Nanobody mutations against a Rhodopseudomonas YCII-related domain-containing protein

Target, a YCII-related domain-containing protein from Rhodopseudomonas: MTDATKQKFLVLYLIPAAVVADWVKTDPAIREPEEQKMQAAWGKWMGEHAAMIVGTEVGGKTKRITASGVSDISNDIMLYSFVEAQSHEAAALAFKDHPHLQIPQSSIEVMLVKPMGGM

Starting nanobody, numbered sequentially along the chain: DVQLVESGGGLVQPGGSLRLSCAASESNIFFKSIAWYRQGPGEQRELVAVIGMFDATYYADSVKGRFTISRDNAKNMVYLLMSNLRPEDTAVYYCNRNESGPWGQGTQVTVSS

The two are predicted to dock like this:
């Protein structure tokens, strides 16, 4: 495919912070096998979709800035990817069976992005 | 299967700080929950803190507000920053994925005048 036909997307992997907090309190004997399954599923999915993925990074400590000042917060964004695909529909469909969606209350948002300034 | 090696312990005065390190022998710790435990003289081993995927954390009440667990996935390291240390924090500290073992040698933290 030529670069002229690919579009770029920001992909957000979402989980409510409370769901993640509950997971770390789970009995390790239950938690550990499920973490192994998630690791394997992510590895498989990433290998199958390597060509579309530009990069993936995990979210960390977050500061929120408002007119009132700066605070430490947790948001629902667990990690993000930048991806390239032929269309918005093609990008979204690639994530239909993504292992992230096995987590209760999870979702994935695929947002078309483009340079600031409109070209 | 992942070997975890503790370091960073030492002798410190009350009110002091130390940072413990937990080095994983294998890469790719992102999907793993890793915890710090401690065992004081004549005491049972107790959970101190947990860090899991997405940097979710849990702290025992006895250390909440004083200890901070963190991780560096690129270096396969987990850290325990201990602040405002008290004599009752004296223990051998271990990192592990669960409570069943095997346990490493741990790292001794001694808080004394």
């Amino acid at each position: 495919m030529t670069d002229a036909t690919k579009q770029k997307f920001l992909v957000l992997y979402l989980i409510p912070a409370a769901v993640v907090a509950d997971w770390v309190k789970t009995d390790p004997a239950i938690r550990e096998p499920e973490e192994q399954k998630m690791q394997a599923a992510w590895g498989k999915w990433m290998g199958e979709h390597a060509a579309m993925i530009v990069g993936t990074e995990v979210g960390g400590k977050t500061k929120r800035i408002t007119a009132s000042g700066v605070s430490d917060i947790s948001n629902d964004i667990m990690l993000y990817s930048f991806v390239e695909a032929q269309s918005h529909e093609a990008a979204a469909l690639a994530f239909k069976d993504h292992p992230h969606l096995q987590i209760p209350q999870s979702s994935i948002e695929v947002m078309l992005v483009k340079p600031m300034g409109g070209m | 299967d992942v070997q975890l090696v503790e370091s960073g312990g030492g002798l410190v005065q009350p009110g002091g700080s130390l940072r413990l390190s937990c080095a994983a022998s294998e890469s790719n710790i992102f999907f793993k929950s890793i915890a710090w435990y401690r065992q004081g003289p004549g005491e049972q081993r107790e959970l101190v803190a947990v860090i899991g995927m997405f940097d979710a954390t849990y702290y025992a009440d006895s250390v909440k507000g004083r200890f901070t667990i963190s991780r560096d996935n690129a270096k396969n390291m987990v850290y325990l920053l201990m602040s405002n240390l008290r004599p009752e924090d004296t223990a051998v500290y271990y990192c592990n994925r669960n409570e069943s073992g095997p346990w490493g040698q741990g790292t001794q933290v001694t808080v004394s005048s």

All structures and outcomes described here are computed predictions, and none was measured in an experiment.

1. The first mutation, Y58D, replaced a CDR2 tyrosine that lay against target K25. The mutant was predicted to bind better than the starting nanobody and became the template, the design on which further mutations were made. D58 still touched K25, and its negative charge probably suited the lysine better than a neutral ring did.

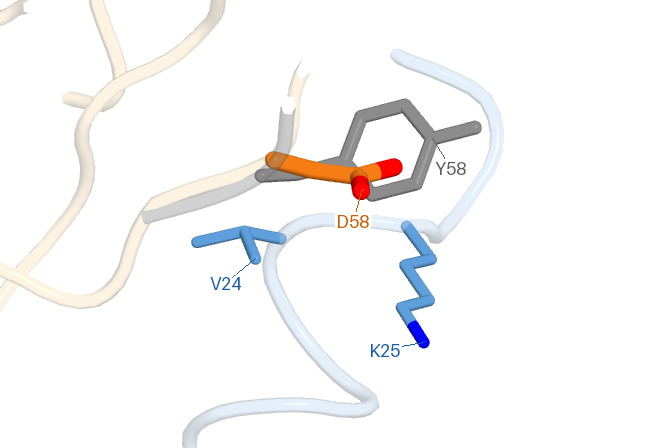
Y58D beside target V24 and K25, with the old side chain in gray, the new one in orange and target residues in blue. Throughout, dashed lines are the polar contacts of just the one model drawn; only those that persist from model to model count as bonds in the text.

2. N28R and S33A were combined in CDR1, where N28 grazed target Q39 and S33 hydrogen-bonded to target R31 and E35. This mutant ranked far worse than the template. R28 remained peripheral, while A33 kept a backbone bond to E35 but lost both side-chain bonds. Binder K32 also lost its hydrogen bond to Q39. The missing hydroxyl was a plausible cause, although the two mutations were not separated.

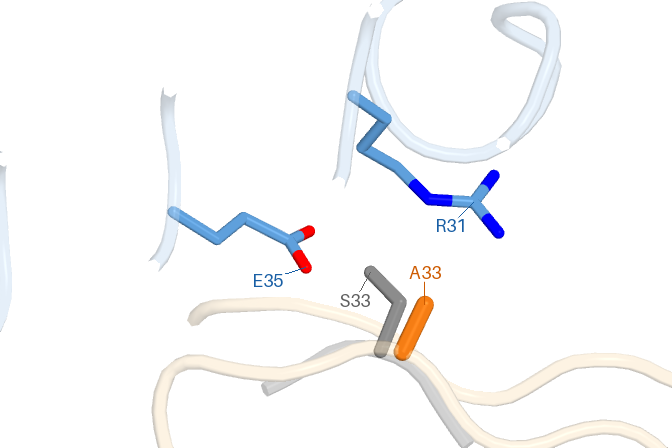
S33A with target R31 and E35.

3. N28L was paired with G52P, which changed a CDR2 glycine in faint contact with target V24. The pair made a far poorer predicted binder. It could not be placed reliably on the target, so contacts offered no explanation. Proline may have distorted the start of CDR2, but L28 could also have contributed.

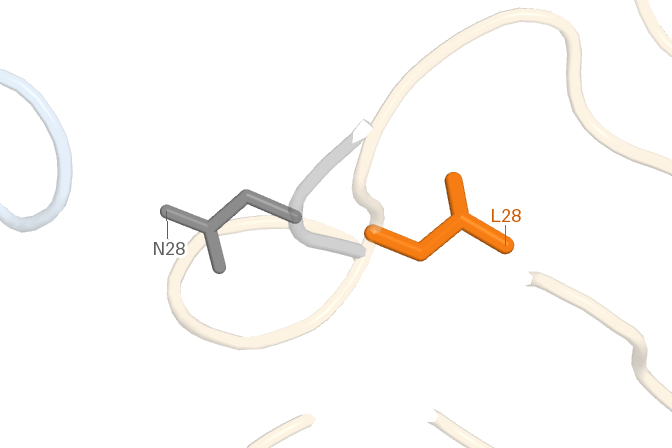
N28L, with the mutant superimposed on the template's pose and no target residue near enough to draw.

4. F54W and A56P were made together in CDR2. F54 had rested against target I15, V20, M78 and L79, and A56 against target V20 and V24. The mutant outperformed the template in silico and replaced it. W54 gave up L79 but added target W23 and I103, P56 kept both valines, and binder M53 reached target M38. The larger ring may have filled this hydrophobic patch more fully, and proline may have steadied the loop.

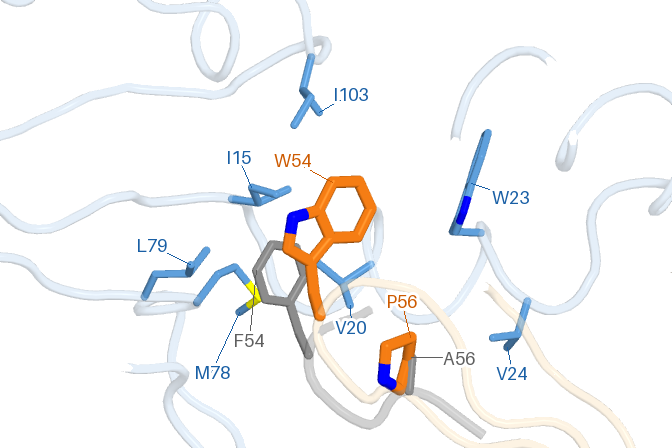
F54W and A56P among target I15, V20, W23, V24, M78, L79 and I103.

5. N28L, at the fringe of target Q39, was next combined with G101D, at a CDR3 glycine with no lasting target contact. Predicted binding was far worse. L28 found no steady partner, and D101 sat near target E32. Binder R97 lost its packing against E32 and its salt bridge to target E35. Repulsion between the carboxylates probably contributed.

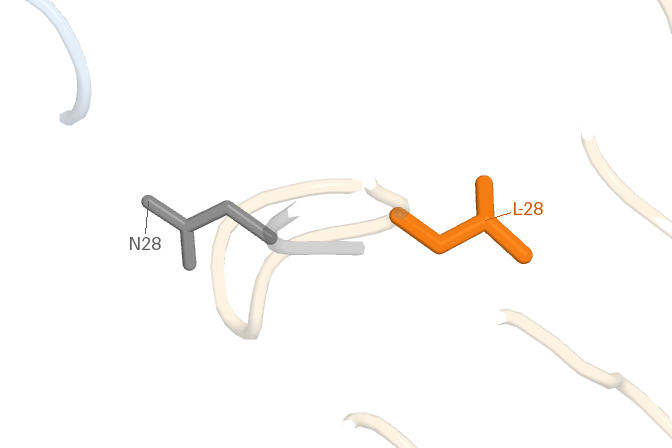
N28L, with the template superimposed on the mutant's pose and no target residue near enough to draw.

6. W54F and P56A restored the original residues on the hydrophobic patch around target V20, while D58E lengthened an acid that now only brushed target V24 and K25. The mutant ranked worse. F54 regained target L79 but lost W23 and I103, and binder V50 lost contact with V24. A56 and E58 touched the same residues as their predecessors. This supported the value of the W54 and P56 pair, although the share of D58E was unknown.

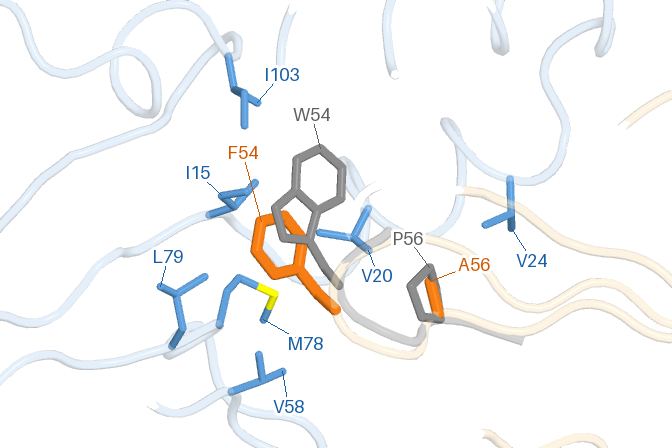
W54F and P56A among target I15, V20, V24, V58, M78, L79 and I103.

7. N28L was then made alone, replacing the asparagine that skimmed target Q39. It underperformed the template in silico. Yet L28 packed against Q39, binder E26 gained a hydrogen bond to the same glutamine, and binder M53 reached target E35. These added contacts did not explain the result.

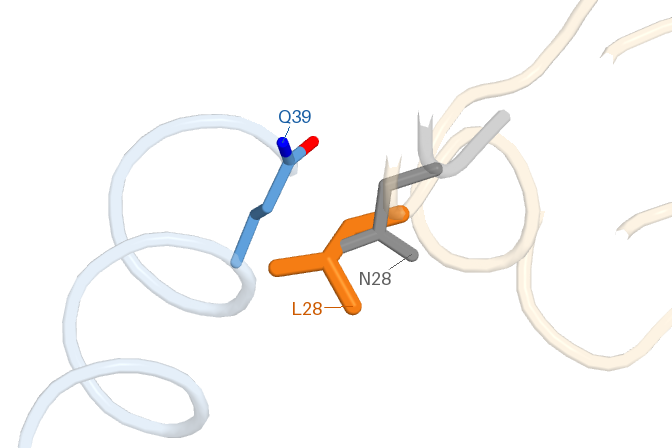
N28L beside target Q39.

8. K32G removed the CDR1 side chain that hydrogen-bonded to target Q39. The result was a poorer predicted binder. G32 only grazed target E35, and binder R97 lost its salt bridges to target E32 and E35. Glycine may have left a gap or loosened the loop, with effects reaching CDR3.

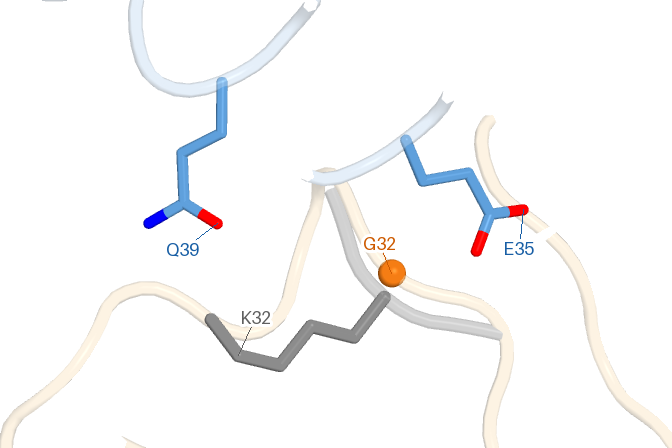
K32G with target E35 and Q39.

9. V50W put a large ring in place of a CDR2 valine that lay against target V24. The mutant was predicted to bind far worse. No dependable pose emerged, so crowding at this position was only a possible explanation.

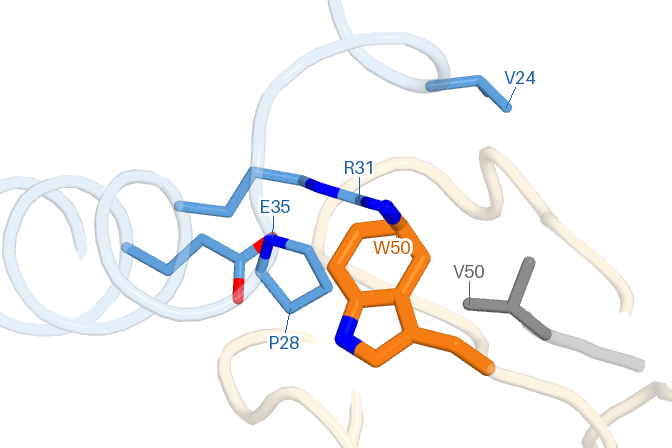
V50W with target V24, P28, R31 and E35.

10. F31V shortened the CDR1 residue nestled among target M38, Q39 and W42. It ranked far worse than the template. V31 retained only a faint contact with Q39, and although binder F30 picked up W42, binder K32, W54 and R97 each lost an interaction. Valine was probably too small for a site that phenylalanine fitted well.

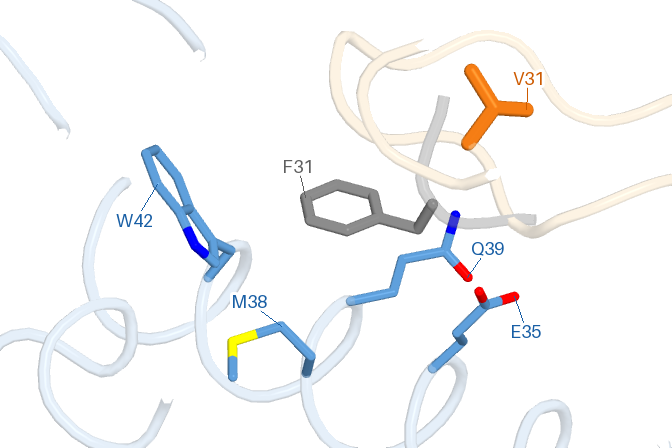
F31V with target E35, M38, Q39 and W42.

11. V50Y exchanged the valine next to target V24 for tyrosine. This mutant underperformed by a wide margin in silico and had no reliable placement on the target. Together with V50W, it suggested that position 50 lacked room for an aromatic ring.

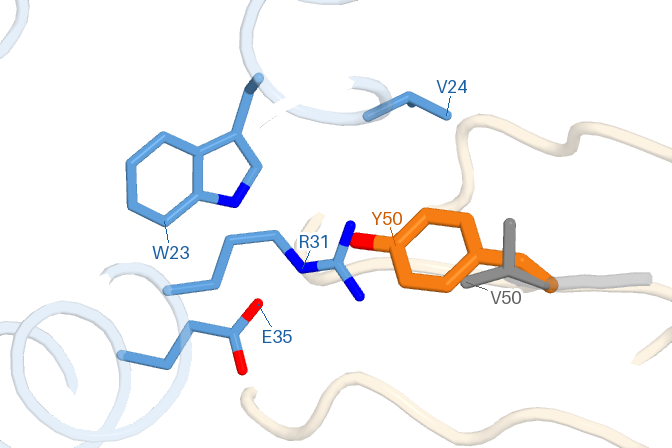
V50Y with target W23, V24, R31 and E35.

12. N28L, K32L and G52A were made together. N28 had brushed target Q39, K32 had hydrogen-bonded to it, and G52 had scarcely reached target V24. The triple mutant was a better predicted binder and became the template. L28 lightly touched target Q39, W42 and G43, L32 lay along target E35 and Q39, and A52 packed against V24. Binder E26 and the S27 backbone now bonded to Q39, and F30 gained target M78, while V50 lost V24 and S33 stopped packing against target R31. Since N28L alone had ranked worse, the gain probably came from the new packing at 32 or 52, or from the mutations acting jointly.

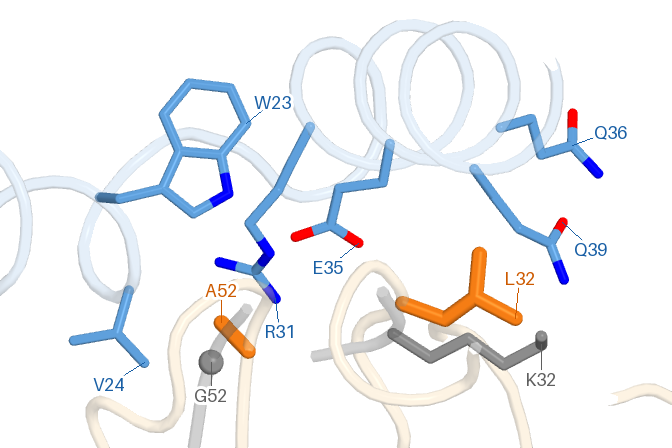
K32L and G52A with target W23, V24, R31, E35, Q36 and Q39.

13. E99I changed a CDR3 glutamate that had no steady partner on the target. The mutant ranked about the same, and the template was kept. I99 found no partner either, which probably explained why the change of chemistry mattered so little.

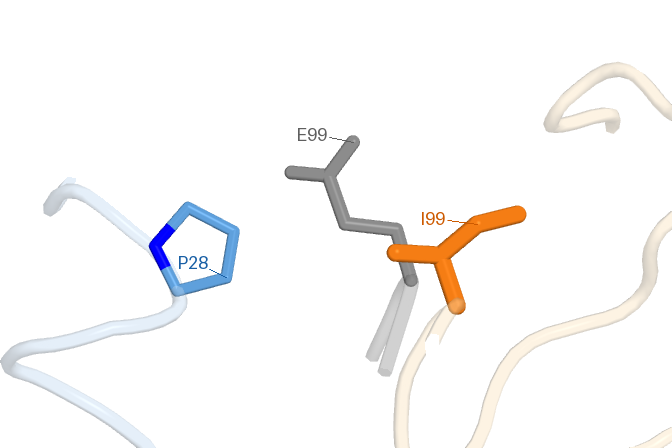
E99I with target P28.

14. L28F, F31W and D58G spanned two loops. L28 had grazed target Q39, W42 and G43, F31 had sat among target M38, Q39 and W42, and D58 had touched target V24 and formed a salt bridge with K25. The mutant was predicted to bind worse. F28 packed more closely and W31 added target L79, but G58 lost the salt bridge. Binder S27 also lost its backbone bond to Q39, and L32 its contact with target E35. These losses may have outweighed the extra aromatic packing.

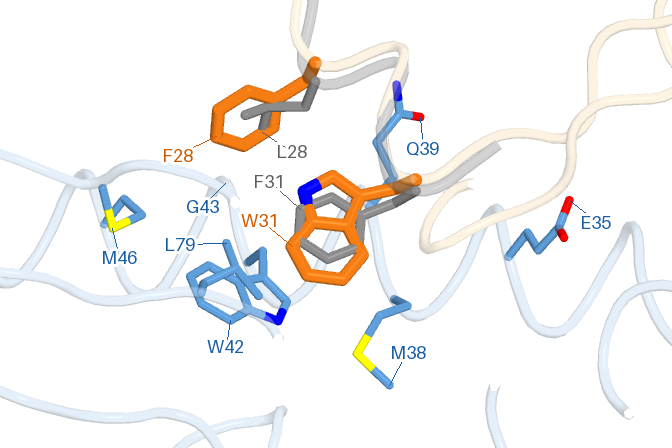
F31W and L28F with target E35, M38, Q39, W42, G43, M46 and L79.

15. R97K replaced the CDR3 arginine that formed a salt bridge with target E35. Predicted binding was essentially unchanged, and the template kept R97. K97 paired with target E32 instead, suggesting that either positive residue could serve beside these two acids.

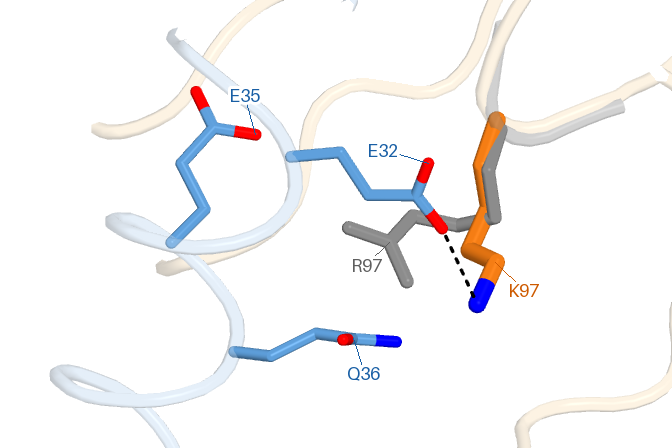
R97K with target E32, E35 and Q36.

16. P56L and N98S changed a proline resting on target V20 and V24 and an asparagine hydrogen-bonded to target E32. The pair underperformed in silico. S98 preserved the hydrogen bond, whereas L56 lost V20. Removing the proline was thus the likelier cause, though it was not tested alone.

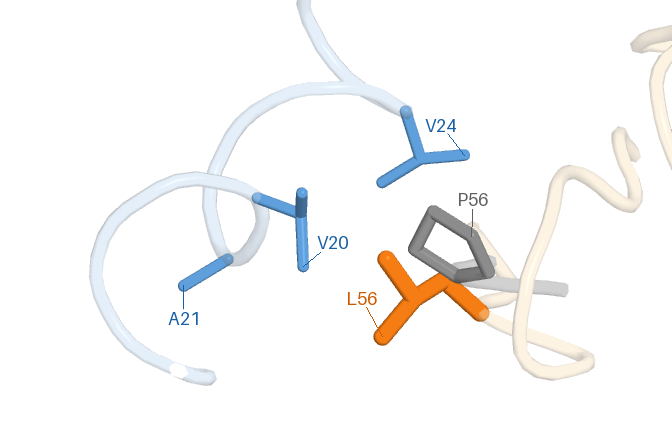
P56L with target V20, A21 and V24.

17. S33T added a methyl group to the serine that bonded to target R31 and E35. It ranked about level with the template and was not carried forward. T33 kept all of those hydrogen bonds, and binder V50 regained target V24. Read alongside the mutant containing S33A, this suggested that the hydroxyl was the useful feature.

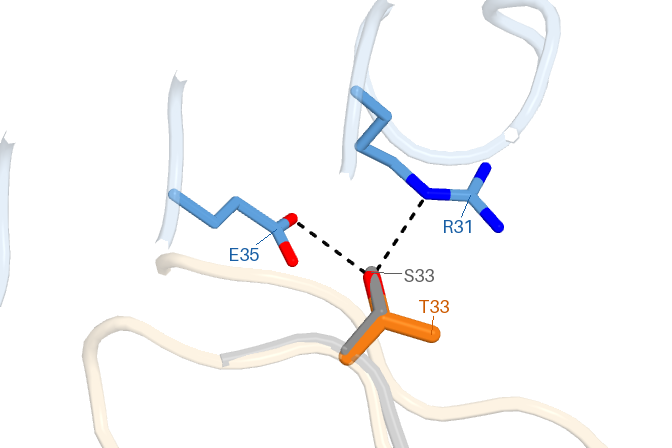
S33T with target R31 and E35.

18. E26Y, F31H and D55K came together. E26 had bonded to target Q39, F31 had packed among target M38, Q39 and W42, and D55 had just reached target V58. The mutant was a far poorer predicted binder, with no trustworthy pose from which to read contacts. A smaller, more polar ring at 31 may have suited that site badly, but the other mutations could not be excluded.

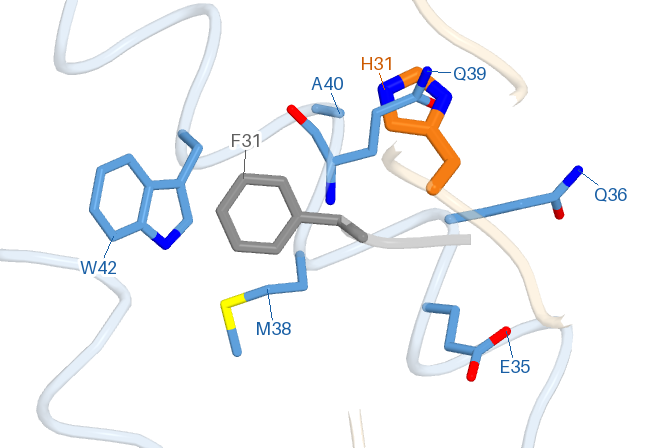
F31H, superimposed on the template's pose, with target E35, Q36, M38, Q39, A40 and W42.

19. L28I moved the branch point of the side chain that lightly touched target Q39, W42 and G43. The mutant ranked worse. I28 made a backbone hydrogen bond to Q39, while binder V50 regained target V24. These small shifts gave no clear explanation.

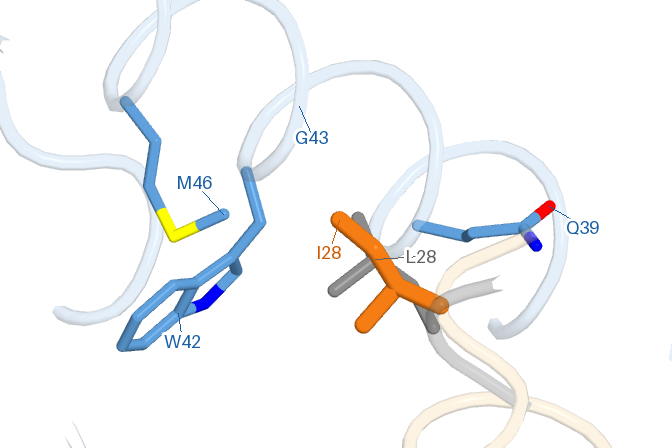
L28I with target Q39, W42, G43 and M46.

The best design overall was mutant 12, which carried N28L, K32L, G52A, F54W, A56P and Y58D. It ranked far better than the starting nanobody, and its interface was predicted with confidence.

Final nanobody: DVQLVESGGGLVQPGGSLRLSCAASESLIFFLSIAWYRQGPGEQRELVAVIAMWDPTDYADSVKGRFTISRDNAKNMVYLLMSNLRPEDTAVYYCNRNESGPWGQGTQVTVSS

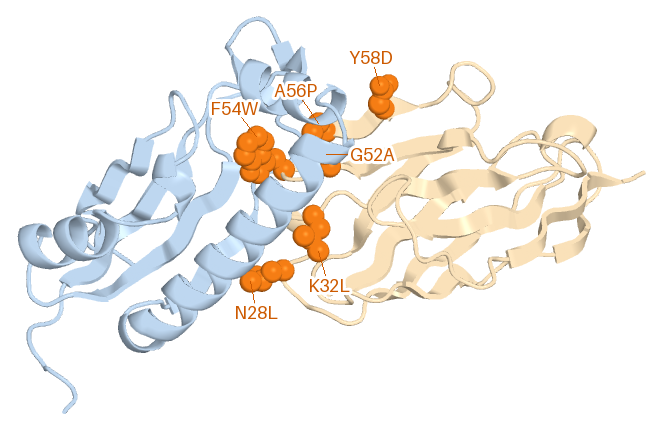
The whole final complex, with the target in pale blue, the binder in pale orange and the side chains that differ from the start as orange spheres.

Taken together, the predictions favored two aromatic anchors on the binder: phenylalanine at 31 against target M38, Q39 and W42, and tryptophan at 54 against target I15, V20, W23, M78 and I103. Nonpolar binder residues surrounded them, with F30 on target V58, M78 and L79, M53 on target W23, E35 and M38, and L32 along target E35 and Q39. Compact residues, A52 and P56, covered target V24. The benefits of W54 and P56, and of L28, L32 and A52, were seen only as groups.

Among polar binder residues, the predictions favored an aspartate at 58 facing target K25, a hydroxyl at 33 for target R31 and E35, and arginine or lysine at 97 beside target E32 and E35. Hydrogen bonds from binder E26 and the S27 backbone to target Q39, and from N98 to target E32, completed the interface. The predictions disfavored aromatic rings at 50, valine at 31, glycine at 32 and isoleucine at 28. Less certainly, since they appeared only in combinations, they also argued against alanine at 33, proline at 52 and an acid at 101 near target E32.